# Editing a nanobody against a crustacean SAM domain

A histidine sits at the end of a helix on our target, a SAM domain-containing protein from Eumalacostraca. The starting nanobody approaches it in two ways: the CDR1 loop rests against it, while the CDR3 loop hydrogen bonds to its backbone.

Target sequence: MTMTLGVEAAQAPKTKGKLTRPKPCYLWSTADVQKWFKRHCSEYFQLYSHLLIHHDITGKALVRMTEGTLIRLGITHPEHLEAIWREILKLRLKADIQEMKEIEMSSRI

Starting nanobody: QLQLVESGGGLVQAGGSMRLSCAASRNIVFYDMGWHRQAPGKQRELVAKIYGSSTDYADSVKGRFTISRDNTKNTVYLQMNSLKVEDTAVYYCAALHILSDKERWGQGTQVTVSS

In silico complex, binder last:
Amino acid sequence: MTMTLGVEAAQAPKTKGKLTRPKPCYLWSTADVQKWFKRHCSEYFQLYSHLLIHHDITGKALVRMTEGTLIRLGITHPEHLEAIWREILKLRLKADIQEMKEIEMSSRI
Amino acid sequence: QLQLVESGGGLVQAGGSMRLSCAASRNIVFYDMGWHRQAPGKQRELVAKIYGSSTDYADSVKGRFTISRDNTKNTVYLQMNSLKVEDTAVYYCAALHILSDKERWGQGTQVTVSS
């Protein structure tokens, strides 16, 4: 949707709502990670969100987490660990797909 | 965010000893810790680092300096023995986040070794 709907018909600002290009997760601040955790791991937010802040877990750190580092972070309950780990794996896959799309777009003429 | 505060610097005679401390504002479990120094007119150089159970030292300080950490106090130490005039520098505590590669630096503490 090209926003060319300014004063001229069909011309408006290029952005609509918050549909600007989403920030890649490896650039996320700790605040961005908090928002992601609340949205995707909502059941565990109250229990564990403080650990992510306390250990300065940015998006770059988040995508590099392993089950071992999650245990070191303090997430040791097996069911909680599995659920949170699965969301991290989904995030990695989404990030890899988005990066591939951006490379393809930048190489087009 | 992690903050680092150095202390323990000052004036000491050659051959003497001094201990530097670096207090971290948060748990340092996910950080590799180190001491760097910068003498006037020189580039900042790594002096010592501690990561996991391992330590590394610059050749110029091996056998004289010992880095250690106390995770219960979130503090890193640099014990400096047999000090030389060449050890005169501003000493900086540094932390490197092992997952994000973010660096944090203290304000530095002056160490002056007089002959």

Residues are numbered sequentially along each chain, without an antibody scheme, which makes that histidine His55. Each round compares a variant with the incumbent, the best design so far. Every structure and every change in binding here is computed, and none is measured.

## Round 1: Gly52Asp

The binder's Gly52, in CDR2, has no lasting contact with the target. I'd call Gly52Asp a predicted winner for binding, and it joins the incumbent.

Asp52 makes no steady contact either. Over in CDR3, the backbone of Ser100 gains a hydrogen bond to target Lys60, while Asp101 loses its salt bridge to that lysine. These shifts don't clearly explain the gain.

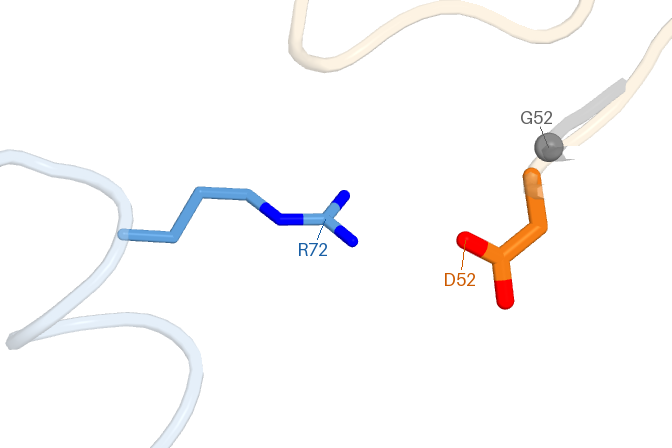
Gly52Asp with target Arg72, showing the old side chain in gray, the new one in orange and the target in blue. Throughout, dashed lines are the polar contacts of just the one model drawn; the description keeps to bonds found in a majority of the models.

## Round 2: His97Tyr

His97, in CDR3, hydrogen bonds to the backbone of target His55. With His97Tyr applied, predicted binding is sharply reduced, and the incumbent stays.

The variant cannot be placed reliably on the target. Tyrosine can also donate a hydrogen bond, but its hydroxyl lies farther out than histidine's ring nitrogens, so it may overshoot the backbone.

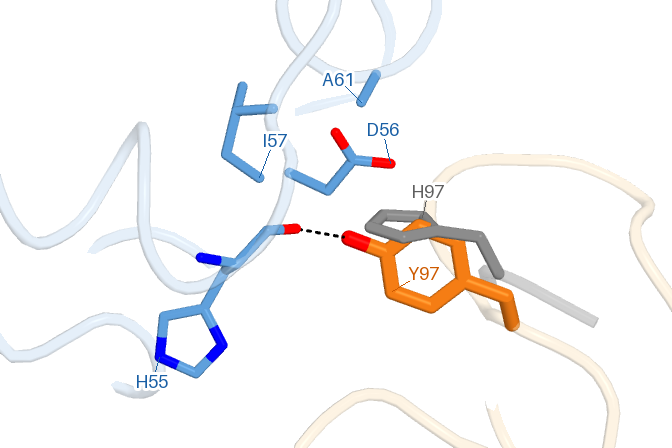
His97Tyr with target His55, Asp56, Ile57 and Ala61.

## Round 3: Phe30Leu

Phe30, in CDR1, nestles among target His55, Thr69, Arg72 and Leu73. Given Phe30Leu, the model would expect greatly diminished binding, so phenylalanine stays.

No trustworthy bound structure emerges. Leucine is still hydrophobic, which suggests that this patch needs the size or flat face of an aromatic ring as well.

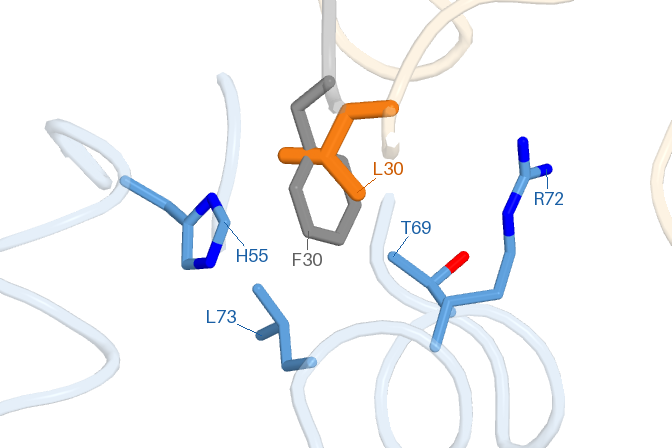
Phe30Leu with target His55, Thr69, Arg72 and Leu73.

## Round 4: His97Arg

His97Arg puts a long, positive side chain in place of the ring that bonds to the backbone of target His55. Applied to the incumbent, it is predicted to strongly disfavor binding, and it is dropped.

The complex is too uncertain to read contacts from. Arginine has hydrogen bond donors to spare, but perhaps cannot present them in the space a compact histidine occupies.

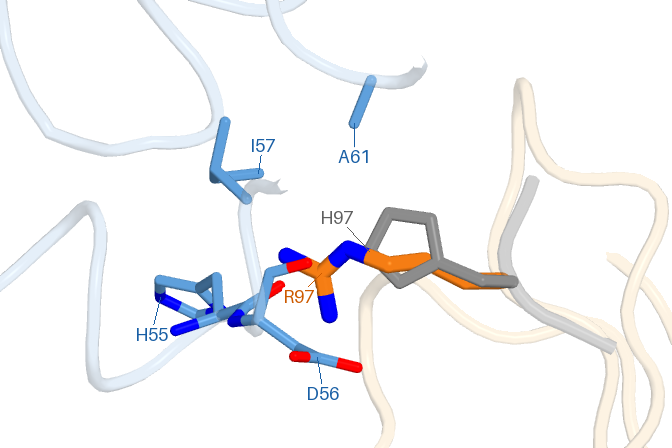
His97Arg, overlaid on the incumbent's pose, with target His55, Asp56, Ile57 and Ala61.

## Round 5: His97Ala + Leu99Trp

Both edits fall in CDR3. His97 holds the backbone of target His55, while Leu99 lies against target Ala61, Arg64 and Met65 and hydrogen bonds to that arginine through its own backbone. I'd call His97Ala + Leu99Trp a heavy loser for predicted binding, and neither edit is kept.

There is no dependable pose to inspect. Alanine lacks histidine's polar ring and tryptophan may crowd the target surface, but this round cannot divide the blame.

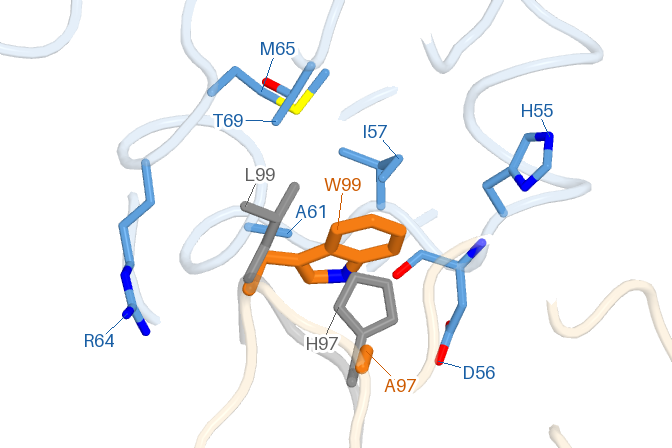
His97Ala + Leu99Trp, overlaid on the incumbent's pose, with target residues including His55, Ala61, Arg64 and Met65.

## Round 6: Val29Trp

Val29, in CDR1, leans on target Arg72. With Val29Trp applied, binding is expected to be reduced, so valine remains.

Trp29 makes a backbone hydrogen bond to Arg72, and binder Asp101 regains its salt bridge with target Lys60. However, binder Arg26 lets go of target Ile53, Asn27 of target His55, and Phe30 of target Thr69. The bulky indole probably unsettles the loop around it.

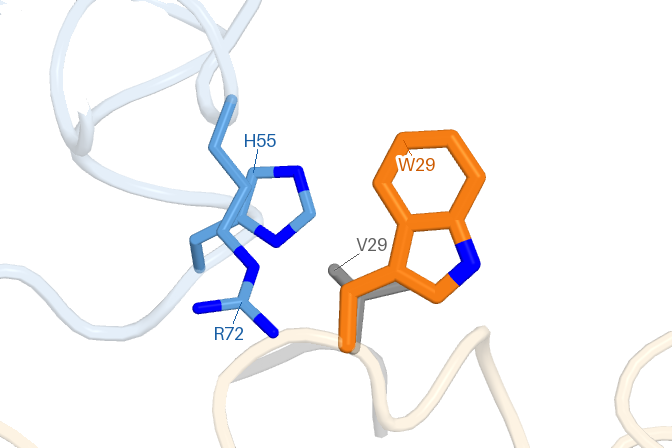
Val29Trp with target His55 and Arg72.

## Round 7: Arg26Pro

Arg26, in CDR1, hydrogen bonds to the backbone of target Ile53. Given Arg26Pro, the model would expect improved binding, and this variant becomes the incumbent.

Pro26 gives up that bond and rests against target His54. Its neighbor Asn27 goes from simply touching target His54 and His55 to hydrogen bonding with both, including the His54 backbone. Proline restricts the chain's motion, so it may hold CDR1 in a shape that aims the asparagine well.

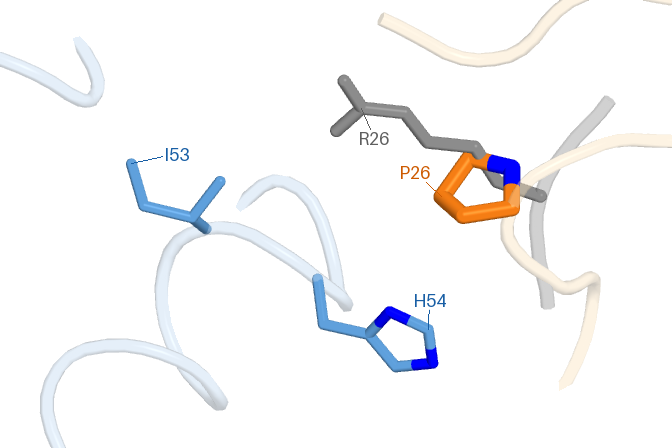
Arg26Pro with target Ile53 and His54.

## Round 8: His97Val

His97Val swaps the binder's link to the backbone of target His55 for a small, branched hydrocarbon. Applied to the incumbent, it strongly disfavors modelled binding, and histidine stays.

The nanobody finds no convincing placement. Valine's side chain cannot hydrogen bond, and tyrosine and arginine, which can, also fare badly. The position seems to need both histidine's polarity and its shape.

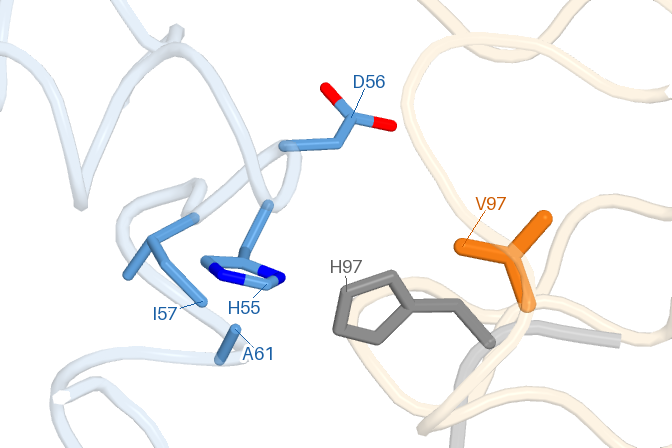
His97Val, overlaid on the incumbent's pose, with target His55, Asp56, Ile57 and Ala61.

## Round 9: Phe30Ser + Leu99Glu

Binder Phe30 sits among target His55, Thr69, Arg72 and Leu73, and binder Leu99 touches target Ala61 and Arg64. I'd call Phe30Ser + Leu99Glu a predicted loser by a wide margin, leaving the incumbent unchanged.

The bound arrangement is unresolved. Making both side chains polar plausibly strips hydrophobic packing from both loops, though their separate costs are unknown.

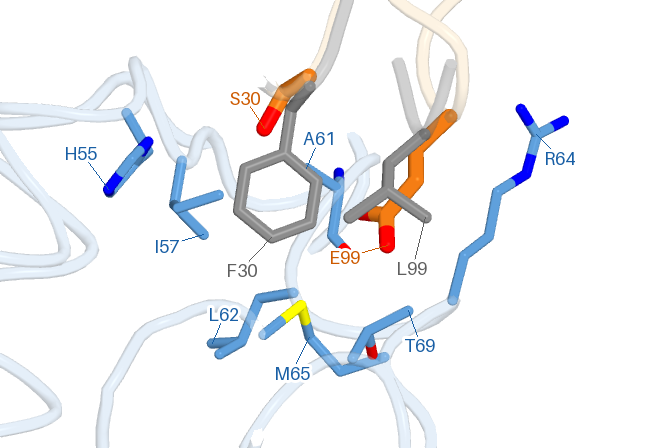
Phe30Ser + Leu99Glu, overlaid on the incumbent's pose, with target residues including His55, Ala61, Arg64 and Thr69.

## Round 10: Ser100Thr + Asp101Ser

In CDR3, Ser100 only grazes target Thr58, Lys60, Ala61 and Arg64, while Asp101 forms a salt bridge with that arginine. With Ser100Thr + Asp101Ser applied, computed binding is much reduced, and both edits are discarded.

No reliable contacts can be assigned. Removing a negative charge beside the target's Lys60 and Arg64 is a plausible cause, but threonine's extra methyl group could also disturb the loop.

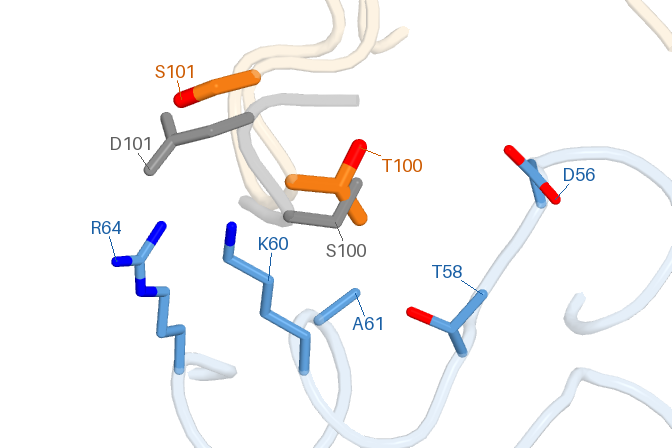
Ser100Thr + Asp101Ser with target Asp56, Thr58, Lys60, Ala61 and Arg64.

## Round 11: Tyr31Gln

In the incumbent, Tyr31 of CDR1 hydrogen bonds to target Asp56. Given Tyr31Gln, the model would expect essentially unaltered binding, and the edit is not carried forward.

Gln31 has no persistent partner on the target, so the tyrosine's bond appears dispensable. Surface hydrogen bonds often add little, because water can satisfy the same groups.

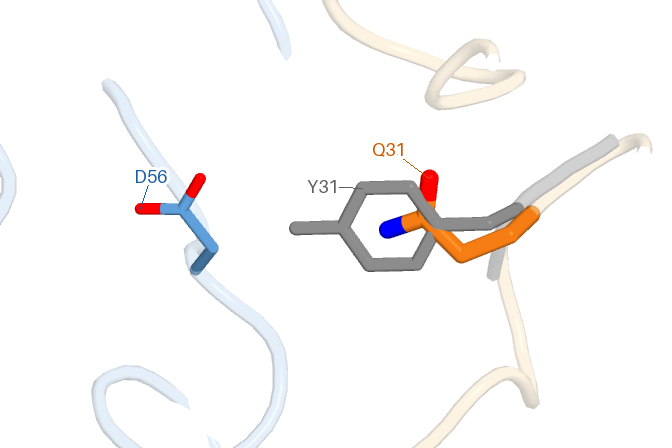
Tyr31Gln with target Asp56.

## Round 12: Asn27Leu

Asn27, in CDR1, hydrogen bonds to target His54 and His55, including the His54 backbone. Applied to the incumbent, Asn27Leu is predicted to disfavor binding, so asparagine stays.

Leu27 merely rests against His55. Leucine is close to asparagine in shape but lacks the amide, so the lost hydrogen bonds are the likely cost.

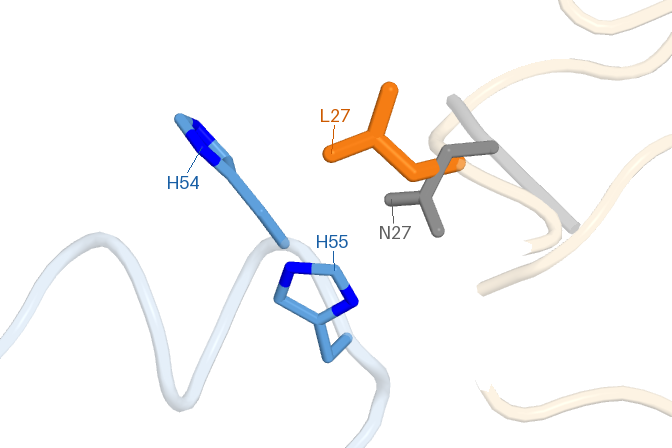
Asn27Leu with target His54 and His55.

## Round 13: Tyr31His + Asp32Glu

Of these CDR1 neighbors, Tyr31 hydrogen bonds to target Asp56 and Asp32 has no regular contact. I'd call Tyr31His + Asp32Glu a winner for predicted binding, and both edits enter the incumbent.

Neither new residue engages the target steadily. Elsewhere, Tyr51 in CDR2 gains a hydrogen bond to target Arg72, and binder Leu99 stops packing against target Arg64. The benefit may come from a small shift in how the loops sit, and neither edit can take the credit alone.

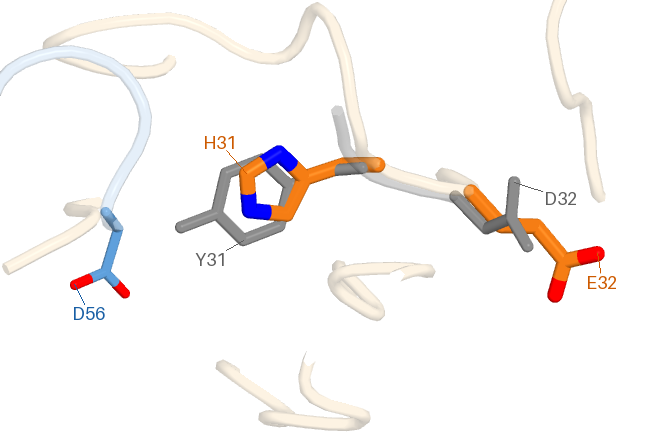
Tyr31His + Asp32Glu with target Asp56.

## Round 14: Lys102Tyr

Lys102, in CDR3, forms a salt bridge with target Asp56. With Lys102Tyr applied, binding is predicted to fall steeply, and lysine is retained.

Tyr102 lies against Asp56 and hydrogen bonds to it. Binder Ser100 adds hydrogen bonds to target Thr58 and the Asp56 backbone, and binder Asp101 presses against target Lys60. These additions apparently cannot replace the charge pair, a reminder that a busier interface need not be a better one.

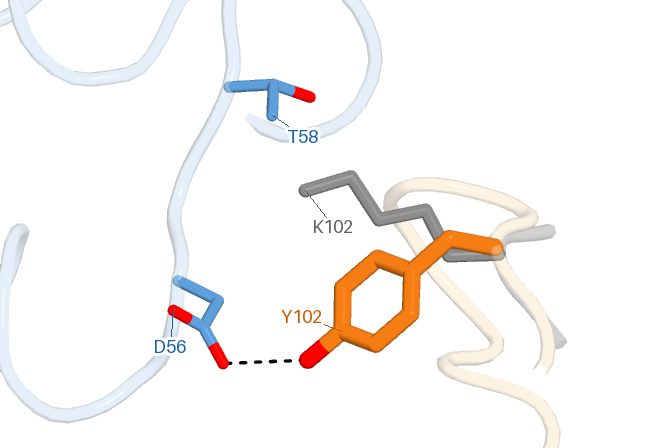
Lys102Tyr with target Asp56 and Thr58.

## Round 15: Val29Asp

Binder Val29 now touches target His55 and Arg72, and its backbone hydrogen bonds to the arginine. Given Val29Asp, the model would expect about the same binding, so the incumbent stands.

Asp29 keeps the His55 contact and the backbone bond but forms no salt bridge with Arg72. Binder Leu99 regains its packing against target Arg64, while Tyr51 loses its bond to target Arg72 and Asp101 its bridge to target Lys60. These changes may roughly cancel. Set beside Val29Trp, the result suggests that size matters more here than charge.

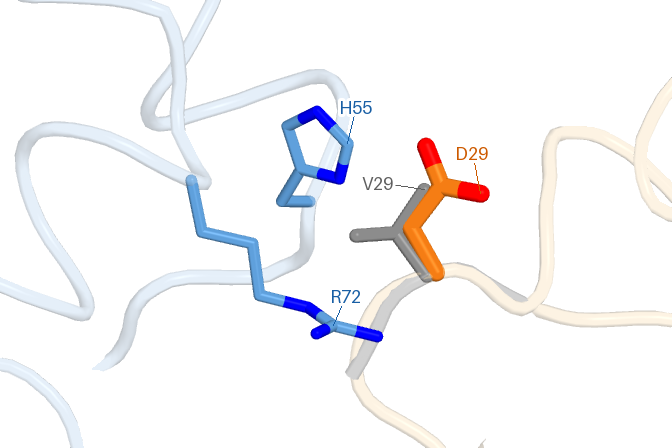
Val29Asp with target His55 and Arg72.

## Round 16: Leu99Arg

Binder Leu99 sits against target Ala61, with its backbone bonded to target Arg64. Applied to the incumbent, Leu99Arg is expected to strongly disfavor binding, and it is set aside.

The variant has no well-defined position on the target. A likely reason is that arginine trades a snug hydrophobic contact for a positive charge near the target's own Lys60 and Arg64.

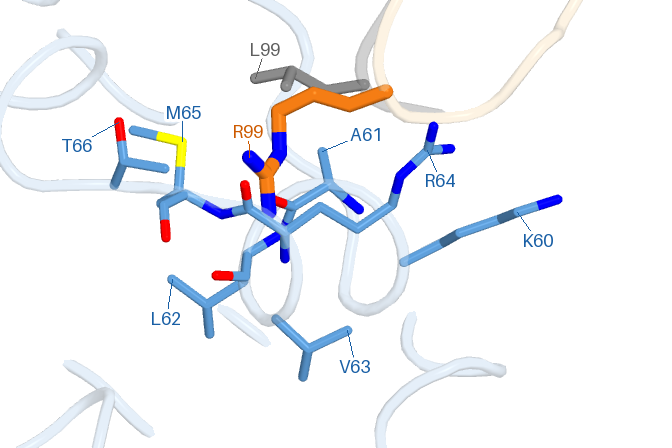
Leu99Arg, overlaid on the incumbent's pose, with target Lys60 through Thr66.

## What this target wants

The best design overall is the incumbent from round 13, carrying Arg26Pro + Tyr31His + Asp32Glu + Gly52Asp. Its predicted binding is far better than that of the start, and its interface is modelled with confidence.

Final nanobody: QLQLVESGGGLVQAGGSMRLSCAASPNIVFHEMGWHRQAPGKQRELVAKIYDSSTDYADSVKGRFTISRDNTKNTVYLQMNSLKVEDTAVYYCAALHILSDKERWGQGTQVTVSS

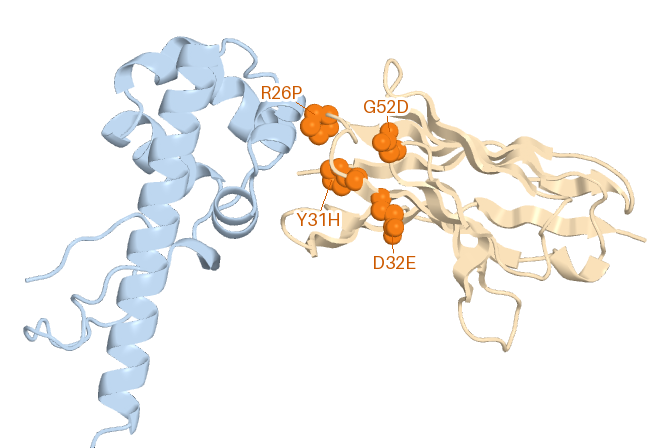
The final complex, with the target in pale blue, the binder in pale orange and the side chains that differ from the start as orange spheres.

In CDR1, the predictions favor phenylalanine at position 30, set among target His55, Thr69, Arg72 and Leu73, and asparagine at 27, hydrogen bonding to target His54 and His55. Proline is preferred to arginine at 26, perhaps because it positions that asparagine. Position 29 bonds to target Arg72 through its backbone and accepts either valine or aspartate. Tyr51 of CDR2 also reaches that arginine, though no round tests it.

In CDR3, they favor histidine at 97 for the backbone of target His55, and leucine at 99 against target Ala61. They also favor complementary charges: lysine at 102 opposite target Asp56, and probably aspartate at 101 opposite target Lys60 and Arg64, although that position is changed only in a pair.

The predictions argue against replacing the rings at binder positions 30 and 97, adding bulk at 29, removing the amide at 27, putting a charge at 99 or giving up the charged residues at 101 and 102. They leave more freedom at 31, 32 and 52, where the favored residues make no steady contact with the target.